Reading a nanobody interface on an Enterobacterales DUF7480 domain, one mutation at a time

Our target is a DUF7480 domain-containing protein from Enterobacterales; DUF means a domain of unknown function, and the sequence here may be one domain of the protein. Everything in this talk, structures and outcomes alike, is computed, and nothing has been measured at the bench.

The target sequence is: MVIKRYSALFFRGLTVPFVFLLAGCPGKGDQLQLDETTQVKLVSDSICFRITNPQDYQPAIISINLRGTPPKKQGFIDNPSLSIRSEQLCIPPSFYQFADNGKYIVDFVLTSAGNVDEPRKFVVGVGIDHGQVYNFPLTDKEILRPYGSIEVSE

The binder is a nanobody, a single antibody domain that usually reaches its target through three loops, CDR1, CDR2 and CDR3. Its residues are numbered straight along the chain, not by an antibody scheme.

The starting nanobody, our first parent sequence, is: EVQLQASGGGFVQPGGSLRLSCAASGSLLRFFVIGWFRQAPGKEREFVSAIITVGRGTSYYADSVKGRFTISRDNSKNTVYLQMNSLRAEDTATYYCAPPGGGHYGEAEAYWGQGTQVTVSS

Predicted complex (target, then binder):
Amino acid sequence: MVIKRYSALFFRGLTVPFVFLLAGCPGKGDQLQLDETTQVKLVSDSICFRITNPQDYQPAIISINLRGTPPKKQGFIDNPSLSIRSEQLCIPPSFYQFADNGKYIVDFVLTSAGNVDEPRKFVVGVGIDHGQVYNFPLTDKEILRPYGSIEVSE
Amino acid sequence: EVQLQASGGGFVQPGGSLRLSCAASGSLLRFFVIGWFRQAPGKEREFVSAIITVGRGTSYYADSVKGRFTISRDNSKNTVYLQMNSLRAEDTATYYCAPPGGGHYGEAEAYWGQGTQVTVSS
Repeated sequence: MVIKRYSALFFRGLTVPFVFLLAGCPGKGDQLQLDETTQVKLVSDSICFRITNPQDYQPAIISINLRGTPPKKQGFIDNPSLSIRSEQLCIPPSFYQFADNGKYIVDFVLTSAGNVDEPRKFVVGVGIDHGQVYNFPLTDKEILRPYGSIEVSE
Repeated sequence: EVQLQASGGGFVQPGGSLRLSCAASGSLLRFFVIGWFRQAPGKEREFVSAIITVGRGTSYYADSVKGRFTISRDNSKNTVYLQMNSLRAEDTATYYCAPPGGGHYGEAEAYWGQGTQVTVSS
């Protein structure tokens, strides 16, 4: 269908909330794809993210930064030596060492050779407290998601 | 420290064309999406267009510019372009390139810079 690129008006599963999240664009127009988020847990010594319906998606970019790192100082890794296996993307300590009592924002982009037009971006709040790994909620400055999906406002 | 620099504005008559450039001082891949935004005096900033930096580069447009503006990217030059055709007086504004960030706040503000002025007048 020739209109796929232009008529991306039929964004996956989202209609009204995109309008409220787009900066300064209250009327109808193309709506940006929202970021996904997911659960994190410790598996052995690795920090693992649940990836539902992974198909042939694999990480193409990952960024791991302490919460509050200024945007222009944030690092990223292109083509990381990581893979999705058994519906998990795991970060072993040999790849990155998360400090105890730290709060991190981990984002990653997944790409698929079978779905070249549909990359997926995840943004996840990862906290470590006395060796326990937990999710923390993200603000509208940290993740792009439907208006009103954040129960606790910033 | 990565920077985004908007350029290519100018004076043009109605019906004319301009091409804006958004040059990154590093890899475009660090941004999942880069957008063009504009602000006229006394008005709120508004979304114009955006492009995804990976894969085929899906493009997004505000209704007010569809069919007249085309966004594109060249990852080898770390640059996003906005081709603006059939320009109208209401397209007069300062144009900014930035990631959209997480909604209305965050990363976009860090990258606004001075923007580039587009003036469409007889």

Look at the target's site first. It mixes greasy and charged patches. Target Val109, Pro119 and Lys121 lie together, with Asp117 nearby. A loop carries Lys28, Gly29, Asp30, Gln31 and Leu32. A short helical stretch offers Pro71 and Lys72, followed by Gln74 and Phe76.

In the starting model, binder CDR1 places Phe32 against target Val109, Pro119 and Lys121, while the Arg30 side chain hydrogen-bonds to the backbone of target Gln74. In CDR2, Ile52 and Val54 rest on target Pro119, and Arg56 forms a salt bridge with target Asp117. Just beyond CDR2, Tyr60, Tyr61, Asp63 and Lys66 line the target's Asp30 loop, with Lys66 salt-bridged to Asp30 itself. CDR3 meets target Leu32 through Pro100, and the Pro71 and Lys72 stretch through Glu107, Ala110 and Tyr111. Each candidate changes one or two residues of the current parent sequence, and we ask what the model makes of it.

We begin with Arg30Val/Tyr111Phe, one mutation in CDR1 and one in CDR3. The pair is a predicted loss, so the starting design remains the parent sequence. Val30 still touches target Phe76 but cannot make the hydrogen bond that Arg30 makes to the Gln74 backbone. Phe111 keeps its place on target Lys72 and adds Pro71, while binder Glu107 lets go of Pro71. The lost polar contact probably hurts, but the two mutations arrive together and we cannot divide the blame.

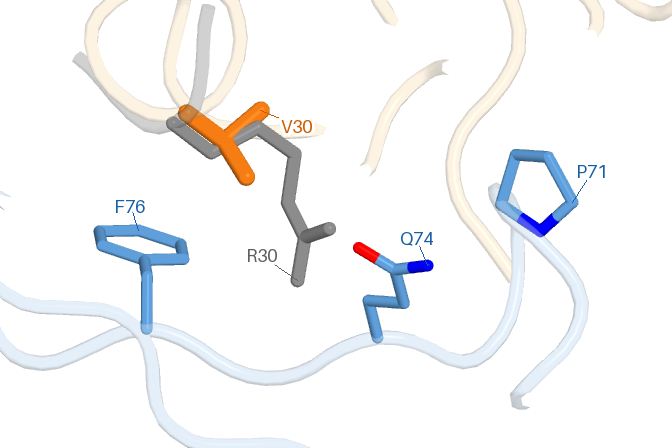
Close-up of Arg30Val near target Pro71, Gln74 and Phe76, with the old side chain in gray, the new one in orange and the target's residues in blue. These views use one predicted model apiece and draw its polar contacts as dashes; only those that persist from model to model count as bonds in the text.

Next door in CDR1 is the candidate Leu29Thr. It is predicted to be tolerated, coming out about level, and the parent sequence does not change. Leu29 only grazes target Ile61 and Asp78, and Thr29 does the same. The neighboring Arg30 loses its hydrogen bond to the Gln74 backbone in this model, yet the prediction hardly moves. With so light a contact at position 29, swapping a greasy side chain for a small polar one plausibly costs little.

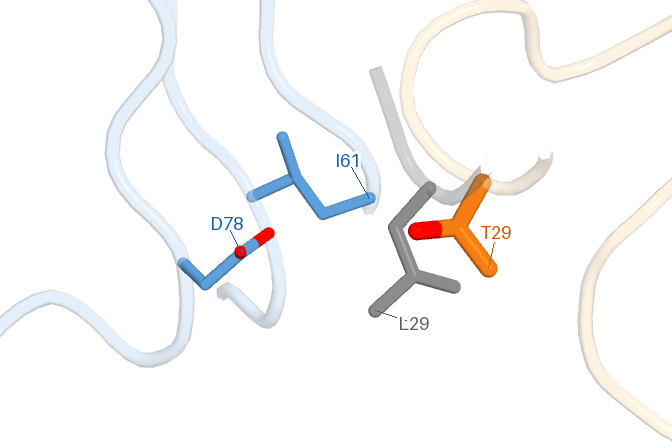
Close-up of Leu29Thr beside target Ile61 and Asp78.

Now to CDR3, with Ala110Tyr. This candidate is inferior by the score, and the parent sequence stays. Ala110 rests on target Pro71, and its backbone hydrogen-bonds to target Lys72. Tyr110 touches both Pro71 and Lys72, but that backbone hydrogen bond is gone. A likely reading is that the much bulkier side chain disturbs a close backbone approach, and that the added contact does not repay it.

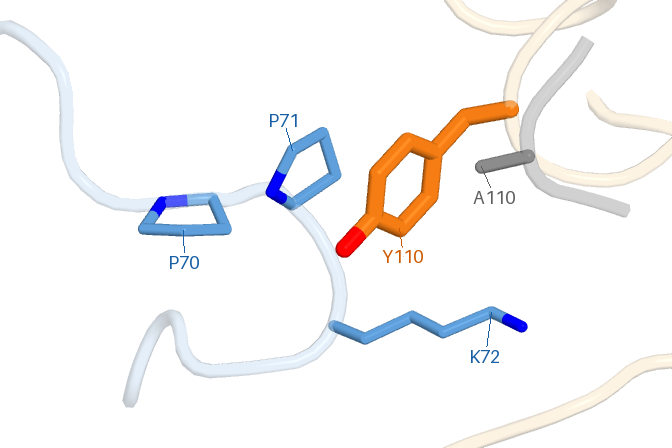
Close-up of Ala110Tyr with target Pro70, Pro71 and Lys72.

Back at position 29, the candidate is Leu29Tyr. By the model it is less likely to bind than the parent sequence, which we keep. Tyr29 makes firmer contact with target Ile61 than Leu29 does, and again Arg30 loses its hydrogen bond to the Gln74 backbone. It is tempting to blame that loss, but Leu29Thr shows the same loss without a penalty. The larger ring may simply fit less well here; the contacts alone do not settle it.

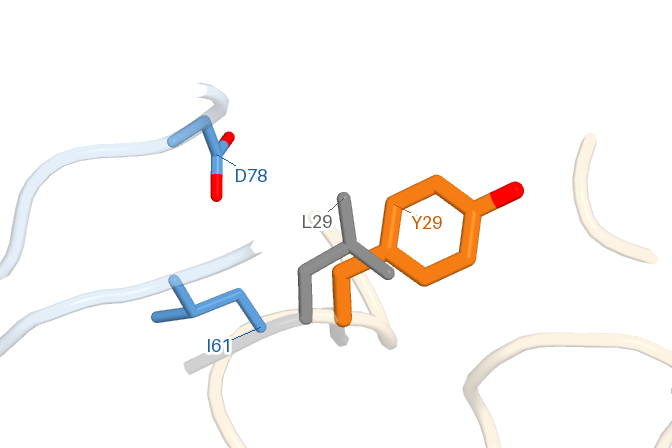
Close-up of Leu29Tyr beside target Ile61 and Asp78.

The next candidate is Gly106Asp, in CDR3. It is a predicted gain, and it becomes the new parent sequence. Gly106 lies at the edge of the interface, just within reach of target Lys141, and Asp106 touches that lysine no more firmly. A negative charge near a positive one could help modestly, but the model shows no salt bridge, so the contacts give only a weak explanation.

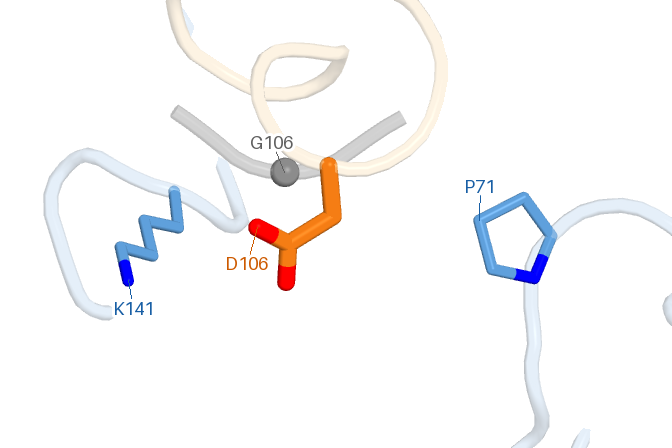
Close-up of Gly106Asp near target Pro71 and Lys141.

With Asp106 now in the parent sequence, we return to CDR1 for Arg30Asp. This one is predicted to be severely damaging, and it is not carried forward. In the parent sequence, Arg30 hydrogen-bonds to the Gln74 backbone and lies along target Phe76. For Asp30 the model finds no arrangement it trusts, so there are no new contacts to compare. The mutation replaces a long positive side chain with a short negative one, and losing both reach and charge is a reasonable suspect.

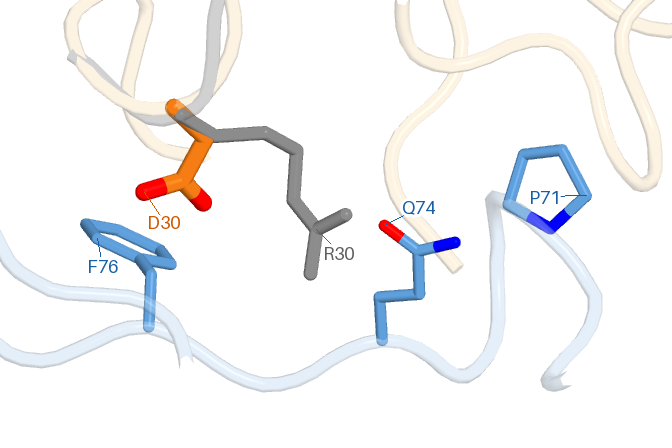
Close-up of Arg30Asp, with the variant laid onto the earlier design's pose, near target Pro71, Gln74 and Phe76.

Two positions along is the candidate Phe32Leu. The model predicts a large loss, and the parent sequence stands. Phe32 sits against target Val109, Pro119 and Lys121, a surface that is greasy with a positive charge at its edge. Leu32 is also greasy, yet the model cannot dock this variant reliably. What leucine lacks is the flat aromatic ring, which can cover proline and lie against a lysine, and that may be what this spot needs.

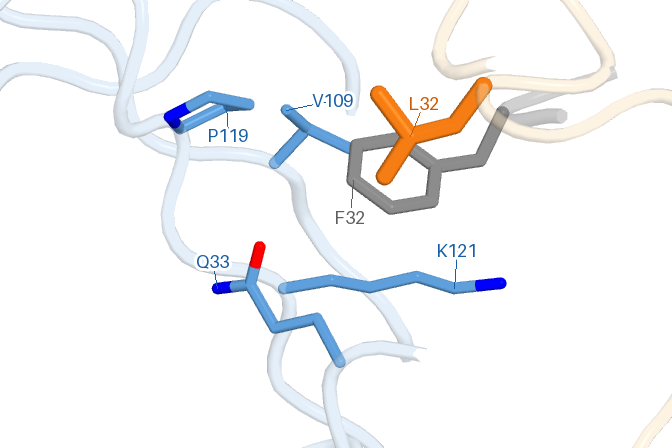
Close-up of Phe32Leu with target Gln33, Val109, Pro119 and Lys121.

Here is a pair, Ala50Ser/Pro100Gly, one mutation in CDR2 and one in CDR3. Together they are a predicted loss and are set aside. Position 50 brushes target Leu32 before and after. Pro100 rests on that same leucine, whereas Gly100 keeps no steady contact with the target. Glycine has no side chain to offer and makes a loop more flexible, so it is a plausible culprit, though Ala50Ser is not tested alone.

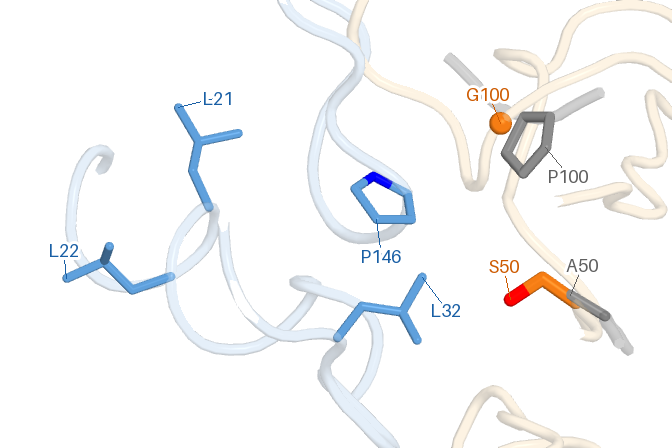
Close-up of Ala50Ser and Pro100Gly with target Leu21, Leu22, Leu32 and Pro146.

At the start of CDR1, the candidate is Ser27Leu. It is predicted to be disadvantageous, and the parent sequence is unchanged. Ser27 only skims target Phe76, while Leu27 settles against it. On paper, one greasy side chain meeting another looks like an improvement, but the prediction goes the other way, and the listed contacts do not say why.

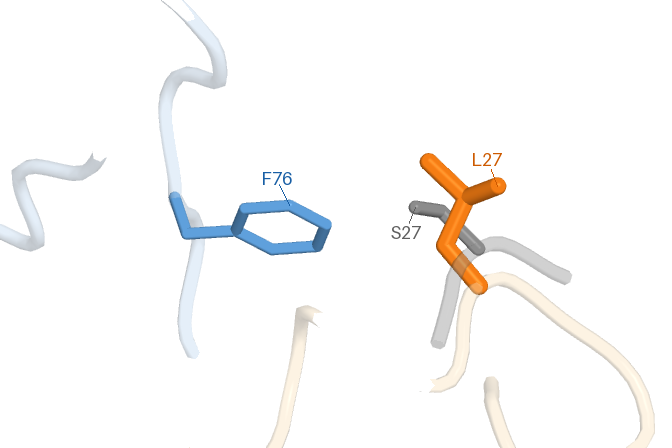
Close-up of Ser27Leu beside target Phe76.

Leu29Tyr returns, this time in the parent sequence that carries Asp106. The outcome is again a predicted loss, and Leu29 stays. Here Leu29 lightly touches target Ile61, Phe76 and Asp78; Tyr29 concentrates on Ile61, and Arg30 once more gives up its hydrogen bond to the Gln74 backbone. The repeat suggests that tyrosine's problem at this position does not depend on residue 106.

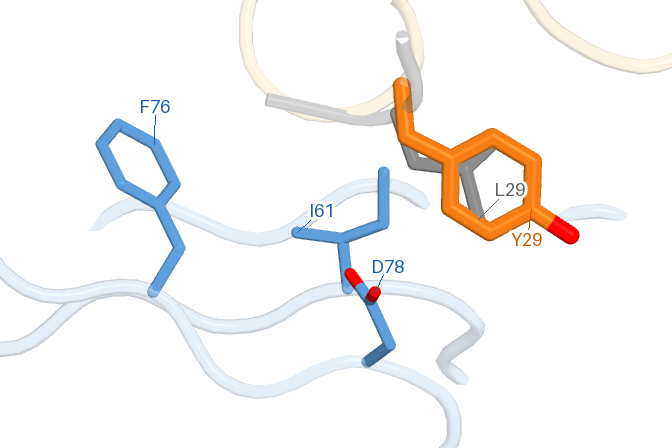
Close-up of Leu29Tyr near target Ile61, Phe76 and Asp78.

The next pair is Ile52Gln/Gly103Arg, in CDR2 and CDR3. It is superior by the score and becomes the new parent sequence. Ile52 rests on target Pro119; Gln52 gives that up and hydrogen-bonds to target Gln33 instead. Gly103 grazes several target residues from Asp140 to Ile143, and Arg103 keeps only a light touch on Asp140. A polar side chain answering a polar glutamine makes sense, but the pair does not tell us which mutation earns the gain.

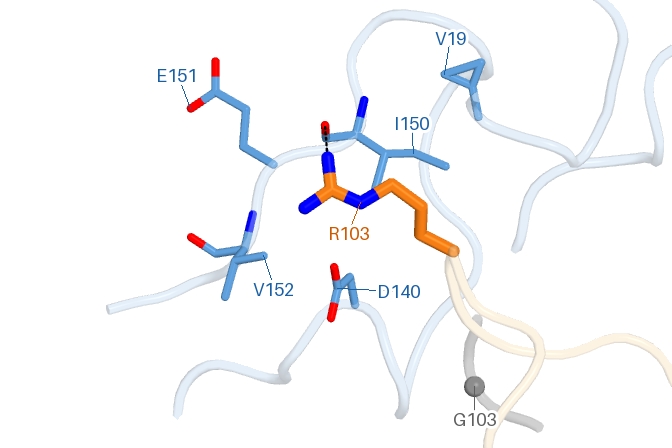
Close-up of Gly103Arg, with the old binder laid onto the new pose, near target Val19, Asp140, Ile150, Glu151 and Val152.

From this new parent sequence comes Phe32Ala/Arg56Phe, in CDR1 and CDR2. The model calls it far less likely to bind, and we drop it. Phe32 covers target Val109, Pro119 and Lys121, and Arg56 holds its salt bridge with target Asp117. The pair removes an aromatic ring at one position and a positive charge at the other, and no trustworthy docked arrangement remains. Either change could do harm; their shares cannot be separated.

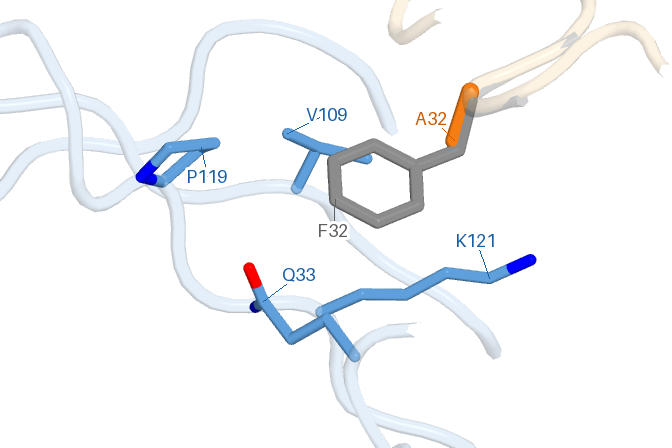
Close-up of Phe32Ala, with the variant laid onto the earlier design's pose, near target Gln33, Val109, Pro119 and Lys121.

Gln52Gly takes us back to CDR2, with nothing else altered. It is a predicted loss, so Gln52 stays. The hydrogen bond to target Gln33 disappears, and Gly52 keeps no steady contact of its own, although binder Val54 picks up target Val109. This single mutation is informative: in this parent sequence, the glutamine side chain appears to contribute something that glycine cannot.

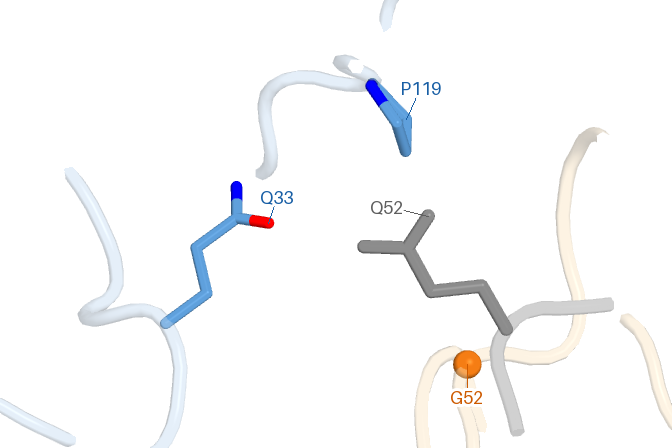
Close-up of Gln52Gly near target Gln33 and Pro119.

Position 32 comes up again with Phe32Ile. The prediction is a steep drop, and the parent sequence holds. Phe32 has the same three partners, target Val109, Pro119 and Lys121, and with Ile32 the model again has no docking it can stand behind. Isoleucine is greasy and fairly large, so greasiness alone seems not to be enough. As with leucine, the missing piece is the aromatic ring.

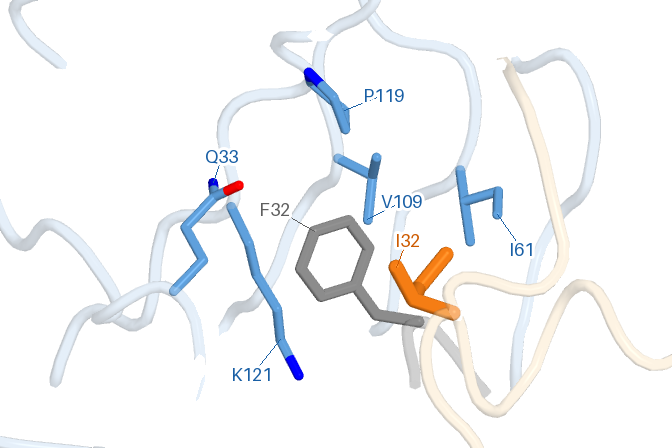
Close-up of Phe32Ile, with the variant laid onto the earlier design's pose, near target Gln33, Ile61, Val109, Pro119 and Lys121.

In CDR3, the candidate Arg103Leu/Asp106Gly changes two residues introduced earlier. The result is about even with the parent sequence, which stays in place. Arg103 skims target Asp140, while Leu103 skims Lys141 instead; Asp106 grazes Lys141, and Gly106 keeps no steady contact. Contacts this light may matter little in the present parent sequence, though opposing effects could also cancel within the pair.

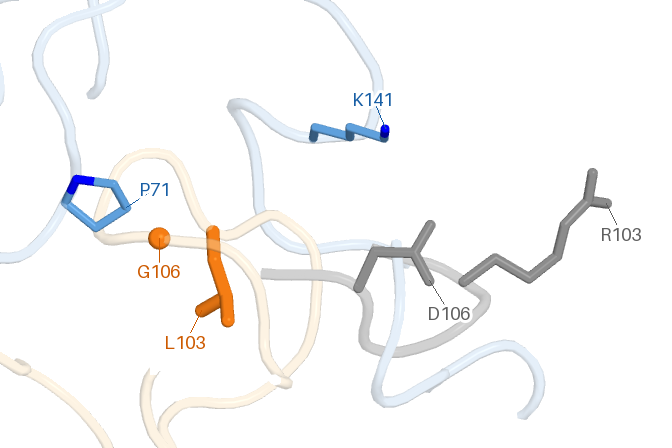
Close-up of Arg103Leu and Asp106Gly, with the old binder laid onto the new pose, near target Pro71 and Lys141.

Thr58Ile is next, at the far end of CDR2. It is predicted to be neutral, and the parent sequence carries on as it is. Thr58 only brushes target Asp117, and Ile58 presses closer. Elsewhere, binder Asp63 gains target Gly27, and binder Tyr105 gains target Lys141. More contact, then, but no predicted benefit; a greasy side chain against a charged aspartate is not an obvious match.

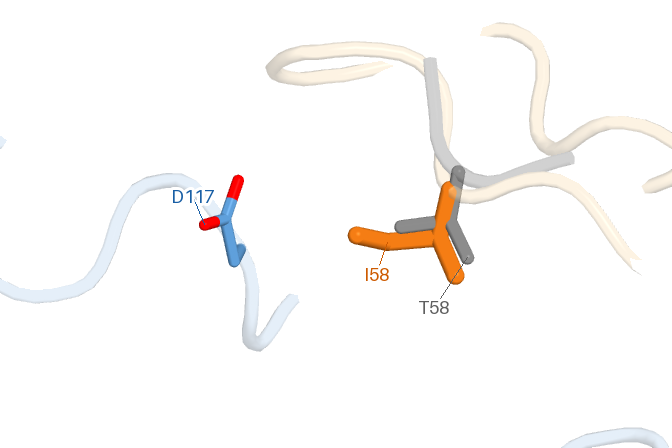
Close-up of Thr58Ile beside target Asp117.

Its neighbor gives us Ser59His. This candidate is predicted to be detrimental and goes no further. Both Ser59 and His59 make only a faint contact with target Asp30. Histidine is much larger than serine, and the whole binder settles differently on the target, but the listed contacts do not explain the loss.

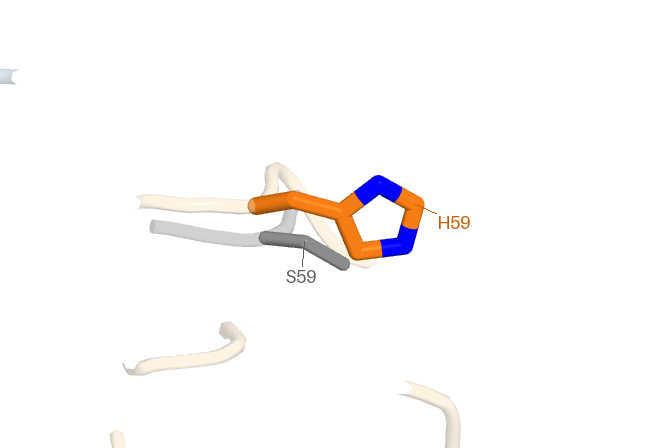
Close-up of Ser59His, where no target residue is close enough to be drawn.

Now Pro100Ala, in CDR3. It is predicted to be advantageous, and it is carried forward as the parent sequence. Pro100 rests on target Leu32, while Ala100 touches it only lightly. Meanwhile binder Val54, over in CDR2, gains contact with target Thr111. So the gain comes despite a weaker local contact. A smaller side chain may relieve some crowding, but that is a guess the contacts only partly support.

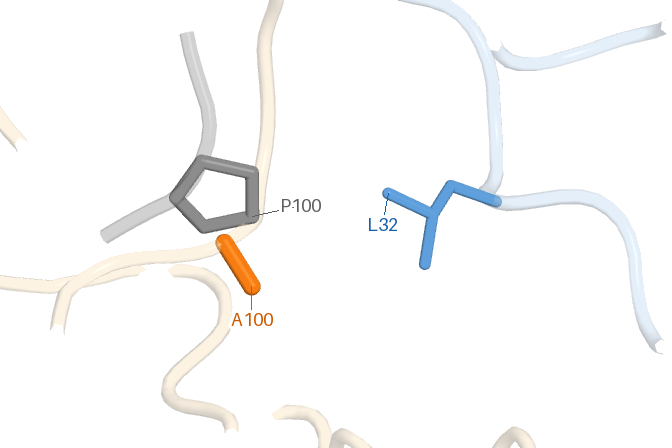
Close-up of Pro100Ala beside target Leu32.

That candidate is the best design overall. It differs from the starting nanobody by Ile52Gln, Pro100Ala, Gly103Arg and Gly106Asp, and the model predicts a large gain over the start.

The final binder sequence is: EVQLQASGGGFVQPGGSLRLSCAASGSLLRFFVIGWFRQAPGKEREFVSAIQTVGRGTSYYADSVKGRFTISRDNSKNTVYLQMNSLRAEDTATYYCAPAGGRHYDEAEAYWGQGTQVTVSS

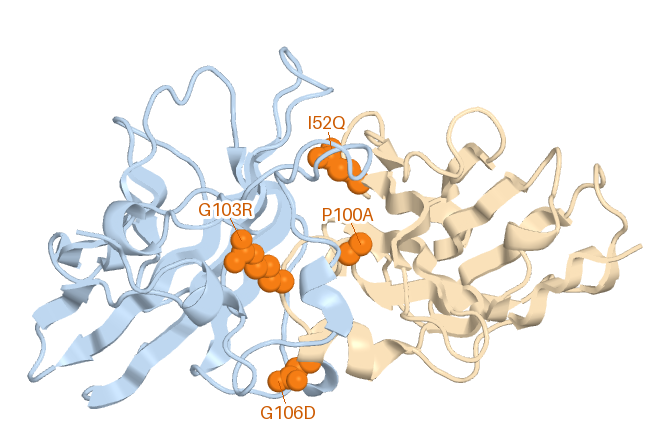
The whole final complex, with the target in pale blue, the binder in pale orange and the side chains that differ from the start as orange spheres.

So what does this target want from a binder, as far as the predictions go? Above all, they favor phenylalanine at position 32, against target Val109, Pro119 and Lys121. Leucine and isoleucine each bring a large predicted loss, and so does alanine, though only alongside Arg56Phe. Keep an aromatic ring there.

At position 30, the predictions favor a long, positively charged side chain that can hydrogen-bond to the Gln74 backbone. Aspartate is strongly disfavored; valine also loses, but in a pair. Arg56, with its salt bridge to target Asp117, looks worth keeping, although it is never tested alone.

Position 52 suits a polar side chain that can reach target Gln33: glutamine arrives in a winning pair, and removing it alone is a predicted loss. Position 100 favors small alanine over proline, while glycine appears only in a losing pair. At position 110, small alanine is preferred to tyrosine, perhaps because it lets the backbone meet target Lys72.

At the edges, be modest. Position 29 accepts threonine but not tyrosine, and leucine at 27 or histidine at 59 is a predicted loss. Aspartate at 106 helps in the starting background, yet reverting it together with Arg103 later changes little, so neither residue looks essential. The framework residues beside the target's Asp30 loop, Tyr60, Tyr61, Asp63 and Lys66, keep their contacts in the final model, but they are never mutated, so their importance is still an inference.

The broader lesson is that extra contact is not the same as better predicted binding. Ser27Leu, Leu29Tyr and Ala110Tyr all touch more of the target at their own positions and still lose. The predictions favor matching the chemistry of each patch over simply filling space.